Researcher: The target is a DUF1488 family protein from Gammaproteobacteria, possibly a single domain of it: MEEWTFDYDDHEYKINPRSIEFVGACNGNRYVFRVLASTLNDFFETADDRESAIDNYLENMDDIHRAAESVAAENEENEDSPHFYIEAEDLAEFC

The starting design is an 88-residue minibinder: SEERKRRALESFERASDHLEDLIRRAEENGRPVSPKKVLIFLRAVERLYRKALASGVDREYARRRYDAVVARGLARIERELEAERRAQ

Predicted structure:
């Protein structure tokens, strides 16, 4: 089992597309994960705006990081950042 | 491989358990649950069910588990839609 670490402050809201990107580290390598703002807001049943997406991420960060570990274990990373995508089904599995 | 099969089974069961927990907690607390949210969980379960079958998980076990959780999810959706109609 590979060990992942995620920093609570290592995330950024992006606008093209509207998303939250966050960073995890495994075996000395850094990887960028992206989850769309609409995916977060739909799943957590909040307004579809920037503030809501950030709040949804921060309030559910531990579960979202567990989802990220699973995604990274089951998929090959993209060559360019973001290396992995988190989808609604991943949130349903872990959140 | 055997590791792939194990991970696929774990993911399928986890998603199935989460949907059942969502419904159970809503029932225990007397709170509604969005049909849209239940549908997101059902899509996750279906995707992972198919992945589990493709990975060689026991077909009879997976089918029974899948059918049970889908039936529960659909029944909850019907209940929520009926409650919405009554509140109008």
């Amino acid at each position: 089992m590979e060990e992942w670490t995620f920093d609570y402050d290592d995330h950024e809201y992006k606008i093209n597309p509207r998303s939250i990107e966050f960073v995890g580290a495994c075996n000395g390598n850094r990887y960028v994960f992206r989850v769309l703002a609409s995916t977060l807001n739909d799943f957590f049943e909040t307004a579809d705006d920037r503030e809501s997406a950030i709040d949804n991420y921060l309030e559910n960060m531990d579960d979202i990081h567990r989802a990220a570990e699973s995604v990274a274990a089951e998929n090959e990373e993209n060559e360019d950042s973001p290396h992995f995508y988190i989808e609604a089904e991943d949130l349903a599995e872990f959140c | 491989s055997e590791e792939r099969k194990r991970r696929a089974l774990e993911s399928f069961e986890r998603a199935s358990d989460h949907l059942e927990d969502l419904i159970r907690r809503a029932e225990e607390n007397g709170r509604p649950v969005s049909p849209k949210k239940v549908l997101i969980f059902l899509r996750a379960v279906e995707r992972l069910y198919r992945k589990a079958l493709a990975s060689g998980v026991d077909r009879e076990y997976a089918r029974r588990r899948y059918d049970a959780v889908v039936a529960r999810g659909l029944a909850r959706i019907e209940r929520e839609l009926e409650a919405e109609r009554r509140a109008q």

How does it sit?

Modeller: The structures and the effect of each edit are inferred from computed models of the interface, not measured. Two binder helices meet an acidic surface. From helix 1, Ser11, Arg14 and His18 gather around the target's Glu93. From helix 2, Lys37, Ile40 and Phe41 cover a patch formed by the target's Phe43, Ala88 and Ala92, while Lys36 and Lys51 form salt bridges with its Asp42 and Glu74.

Researcher: What does L48Y, in helix 2, do?

Modeller: The calculation disfavors it. Leu48 rests against the target's Glu93. Tyrosine keeps that contact and adds a hydrogen bond, and the binder's Lys37 gains one to the backbone of target Phe43. These gains don't explain the result.

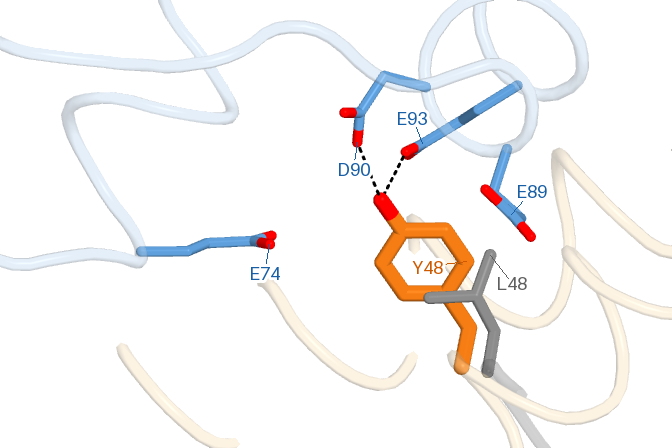
L48Y near target Glu74, Glu89, Asp90 and Glu93, with the old side chain gray, the new one orange and the target blue. Throughout, dashed lines are the polar contacts of just the one model drawn; some don't hold up in repeat predictions, and the text doesn't count them.

Researcher: And L48V?

Modeller: It is strongly favored and becomes the baseline. Valine only grazes the target's Glu93, but the binder's Arg47 now forms a salt bridge there. Lys37 again gains its backbone hydrogen bond, while Ile40 loses touch with target Phe43. A smaller side chain may leave room for Arg47 to reach Glu93.

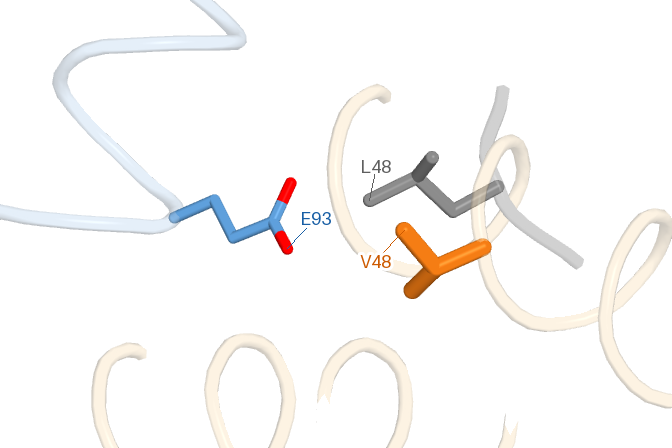
L48V beside target Glu93.

Researcher: What about F41M, in the same helix?

Modeller: This candidate is disfavored. Phe41 lies against the target's Phe43 and Ala92, whereas methionine keeps only Ala92. A flexible chain is probably a poor substitute for contact between two aromatic rings.

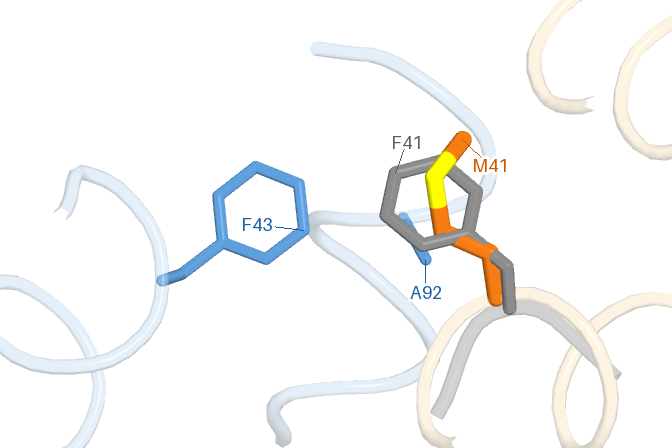
F41M with target Phe43 and Ala92.

Researcher: How does S11Y fare, in helix 1?

Modeller: The calculation strongly disfavors it. Ser11 hydrogen-bonds to the target's Glu93, and with tyrosine there is no reliable placement of the binder. The ring may be too large for this spot.

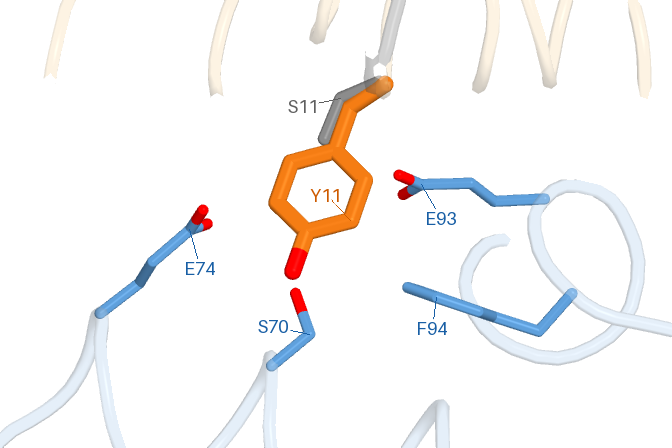
S11Y laid onto the earlier design's pose, with target Ser70, Glu74, Glu93 and Phe94.

Researcher: Further along that helix, H18V?

Modeller: It is heavily disfavored. His18 hydrogen-bonds to the backbone of the target's Ala92 and Glu93 and leans on Phe94. Valine, short and nonpolar, merely brushes Ala92, Glu93 and Cys95, and the binder's Lys37 stops packing against target Phe43. The lost backbone bonds probably matter.

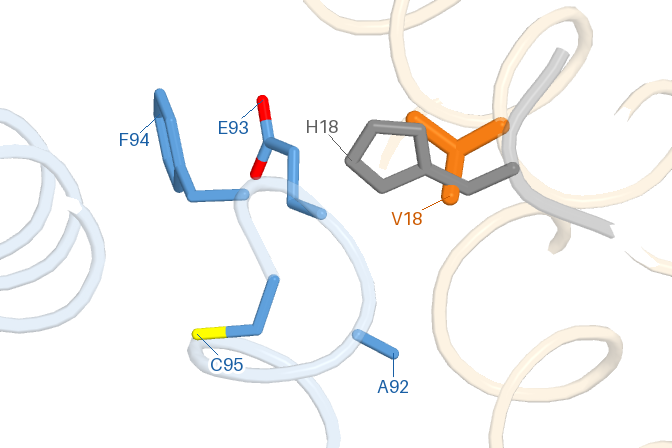
H18V with target Ala92, Glu93, Phe94 and Cys95.

Researcher: And H18F?

Modeller: The calculation disfavors this strongly too. The binder adopts a different pose, with Phe18 against the target's Tyr8 and Asp9. Phenylalanine offers a ring but none of histidine's hydrogen bonding, which suggests that a ring alone cannot hold the original site.

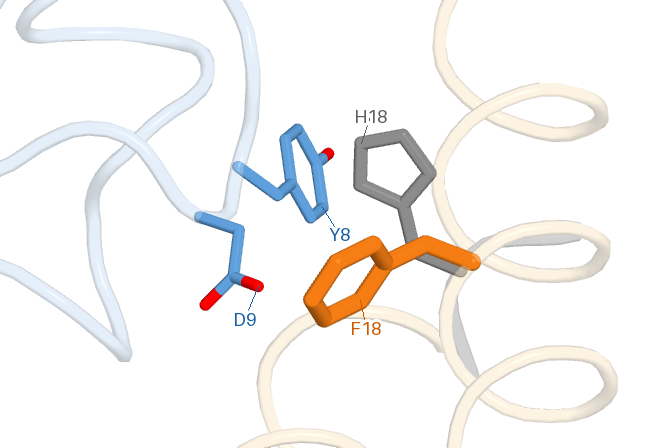
H18F with target Tyr8 and Asp9, the old binder laid onto the new pose.

Researcher: What happens with R43W, in helix 2?

Modeller: It comes out disfavored. The binder's Arg43 forms a salt bridge with the target's Glu89. Tryptophan lies against that glutamate but cannot complement its charge, the likely cost.

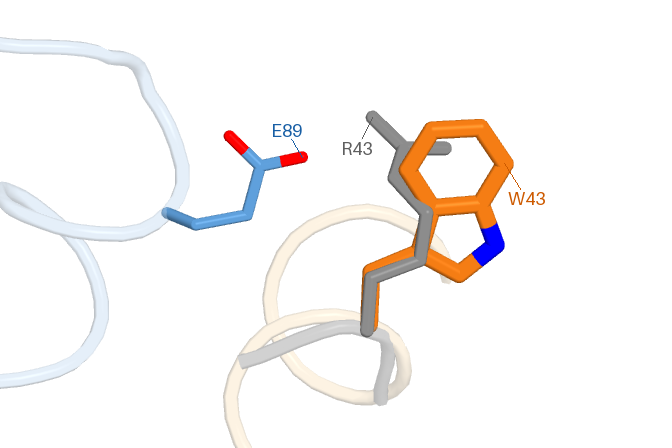
R43W beside target Glu89.

Researcher: And I40A, a turn earlier?

Modeller: That edit is strongly disfavored. Ile40 nestles against the target's Ala88, and with alanine the binder has no dependable pose. Isoleucine presumably supplies the nonpolar bulk needed opposite so small a residue.

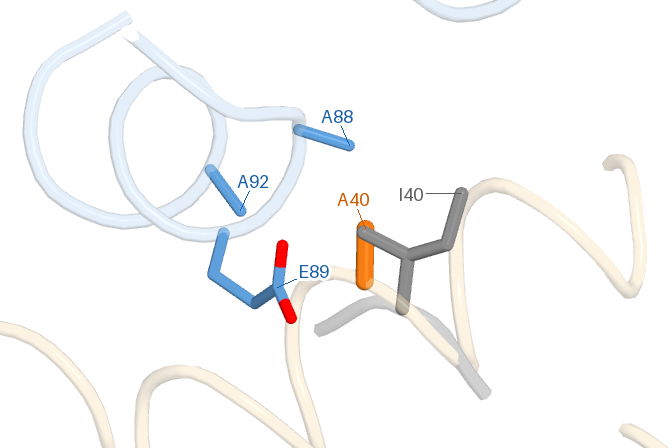
I40A with target Ala88, Glu89 and Ala92.

Researcher: What does the calculation make of R47Y?

Modeller: It disfavors the candidate. Arg47 lies along the target's Glu89 and forms salt bridges with Asp90 and Glu93. Tyrosine makes no lasting contact, although the binder's Arg43 gains packing on Glu89. This acidic cluster seems to call for a positive charge.

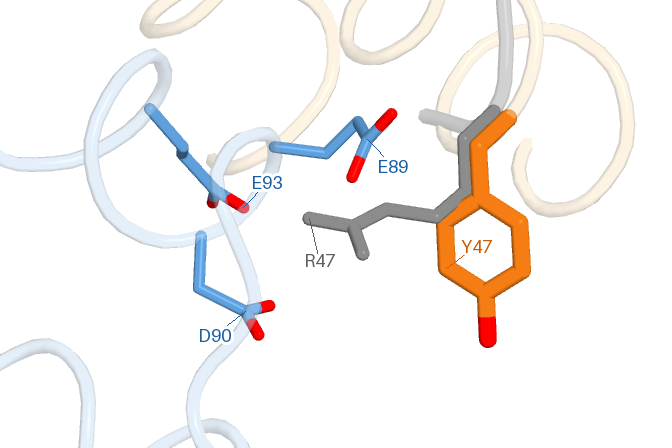
R47Y with target Glu89, Asp90 and Glu93.

Researcher: Back in helix 1, what about S11H?

Modeller: Histidine is disfavored there. Like serine, it hydrogen-bonds to the target's Glu93, and it adds packing against Glu93 and Phe94. The contacts alone don't account for the outcome, though crowding would fit the tyrosine result as well.

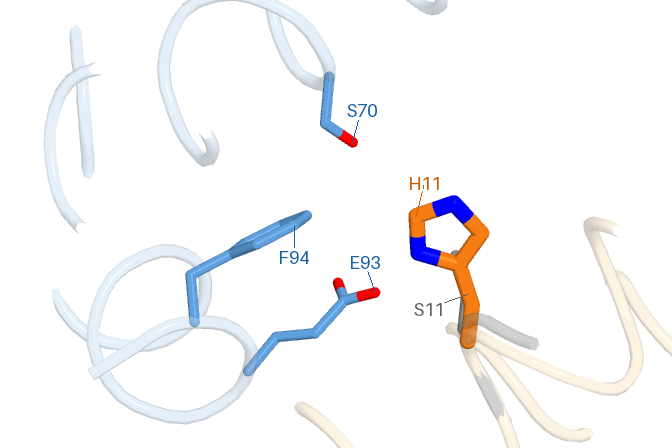
S11H with target Ser70, Glu93 and Phe94.

Researcher: And S11A?

Modeller: It is strongly disfavored. Without the hydroxyl, the hydrogen bond to the target's Glu93 disappears and alanine hardly reaches it. The binder's Arg14 also loses its packing there. Together, the variants suggest that position 11 needs both small size and a hydrogen bond.

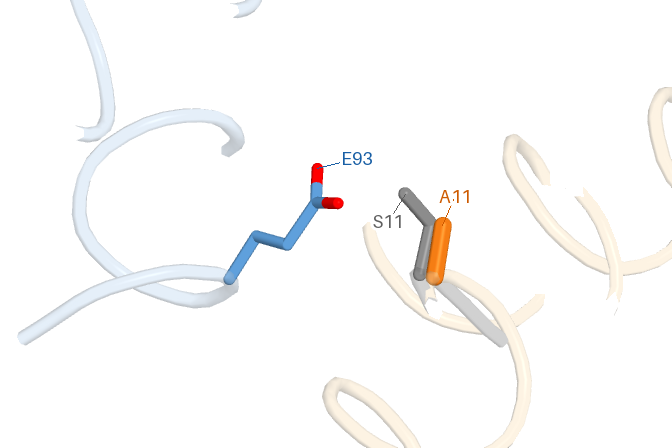
S11A beside target Glu93.

Researcher: How about R59P, in helix 3?

Modeller: The calculation is essentially indifferent, and the baseline keeps arginine. Neither residue makes a persistent contact with the target. Proline can disrupt helices, so this says little about the binder's own stability.

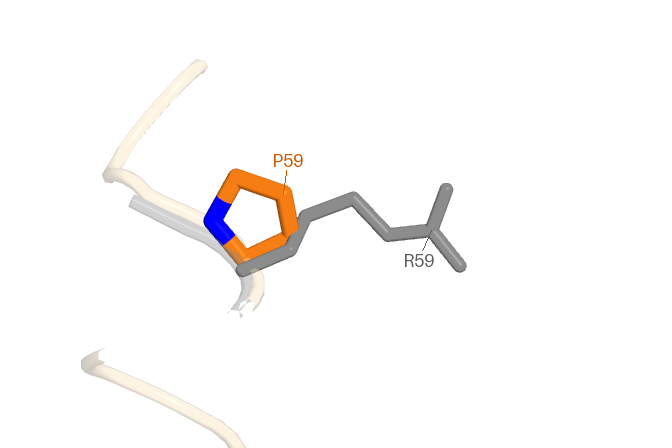
R59P, with no target residue close enough to draw.

Researcher: What does H18K do?

Modeller: The calculation favors it, so it joins Val48 in the baseline. Histidine's bonds to the backbone of target Ala92 and Glu93 give way to one with the backbone of Cys95, and lysine stretches across Glu93, Phe94 and Cys95. Unlike valine and phenylalanine, it can still donate a hydrogen bond, and its long, positive side chain plausibly suits the target's acidic C-terminal end.

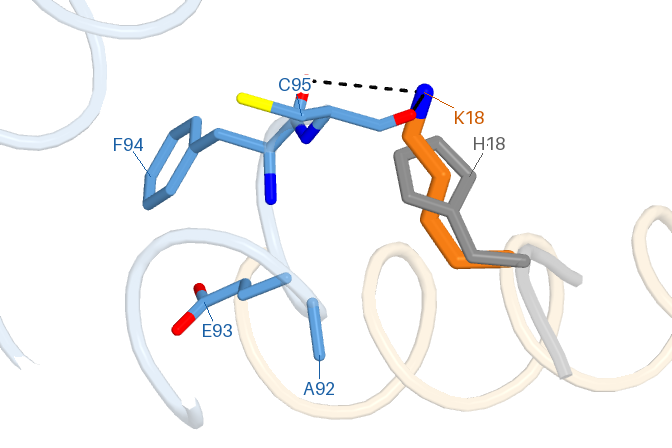
H18K with target Ala92, Glu93, Phe94 and Cys95.

Researcher: And K51R, in helix 2?

Modeller: This edit is favored and is carried into the baseline. Arginine retains lysine's salt bridge with the target's Glu74 and also packs against it. Its broad guanidinium group may make a fuller contact with the same charge.

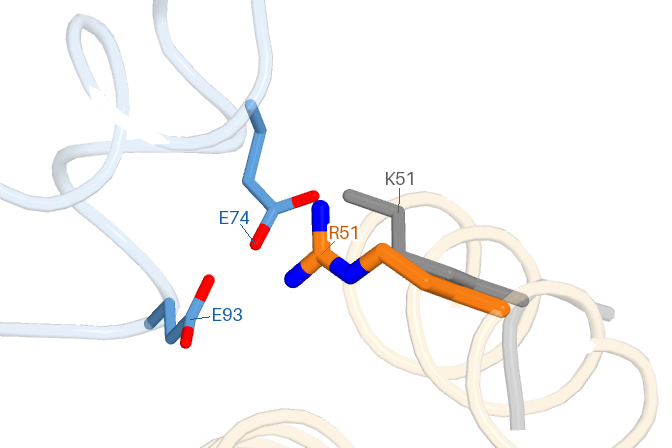
K51R with target Glu74 and Glu93.

Researcher: What about R14G, in helix 1?

Modeller: The calculation disfavors it by a wide margin. Arg14 sits near the like charge of the target's Arg66, but it forms a salt bridge with Glu93 and packs against Glu93 and Phe94. Glycine keeps none of this. Elsewhere, the binder's Arg7 loses its bridge to target Glu74, while Ile40 gains contact with Glu89. The losses apparently outweigh any relief from repulsion, and glycine may also loosen the helix.

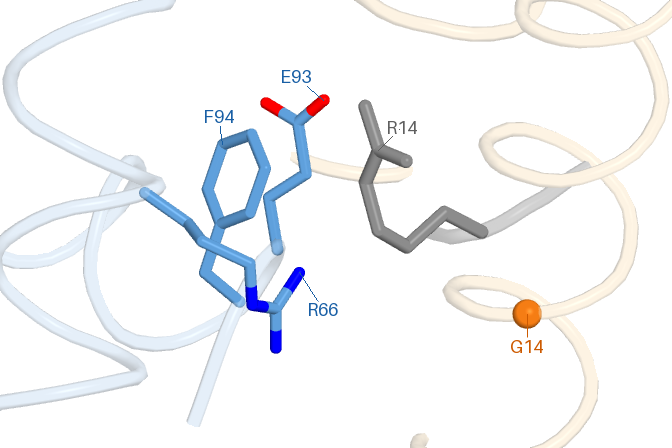
R14G with target Arg66, Glu93 and Phe94.

Researcher: And K37A, in helix 2?

Modeller: It is sharply disfavored. Lys37 lies against the target's Phe43 and hydrogen-bonds to its backbone. Alanine's methyl group cannot replace that reach or bonding, which may be why no convincing pose emerges.

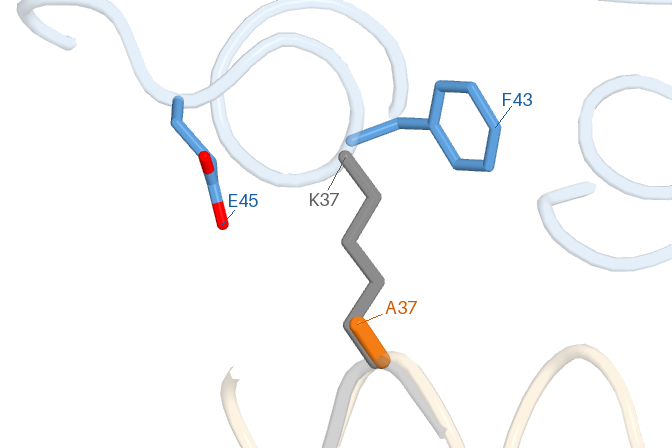
K37A laid onto the earlier design's pose, with target Phe43 and Glu45.

Researcher: Which design comes out best overall?

Modeller: The one carrying L48V, H18K and K51R. It is strongly favored over the start, and its interface is predicted with confidence. Its sequence is: SEERKRRALESFERASDKLEDLIRRAEENGRPVSPKKVLIFLRAVERVYRRALASGVDREYARRRYDAVVARGLARIERELEAERRAQ

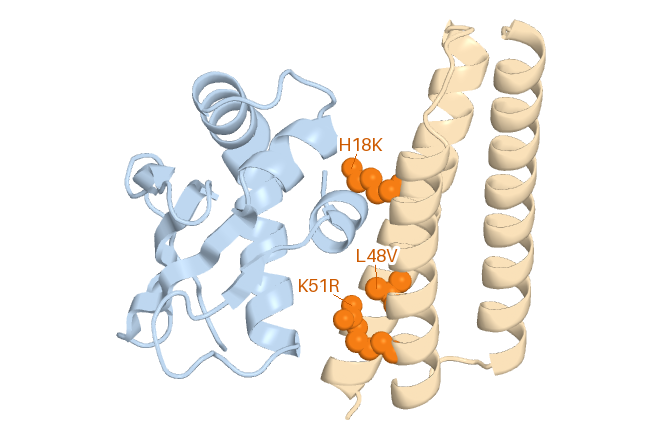
The final complex, with the target pale blue, the binder pale orange and side chains that differ from the start as orange spheres.

Researcher: So what does this target want from a binder?

Modeller: The predictions favor positive side chains along its acidic face: binder Arg14 at target Glu93, Arg43 at Glu89, Arg47 at Asp90 and Glu93, and Arg51 at Glu74. The binder's Arg7 also bridges to Glu74, though no edit tests it.

They favor nonpolar bulk beside those charges, with binder Ile40 against target Ala88 and Phe41 against Phe43 and Ala92. Hydrogen bond donors complete the interface: Lys37 and Lys18 reach the target's backbone at Phe43 and Cys95, and the small Ser11 meets the side chain of Glu93. Position 48 does best with compact valine.

By these predictions, avoid rings at binder positions 11 and 48, nonpolar residues at 18, aromatics in place of Arg43 or Arg47, methionine at 41, and trimming the side chains at 11, 14, 37 or 40. Extra contacts alone do not guarantee a favored design, as Tyr48 and His11 show.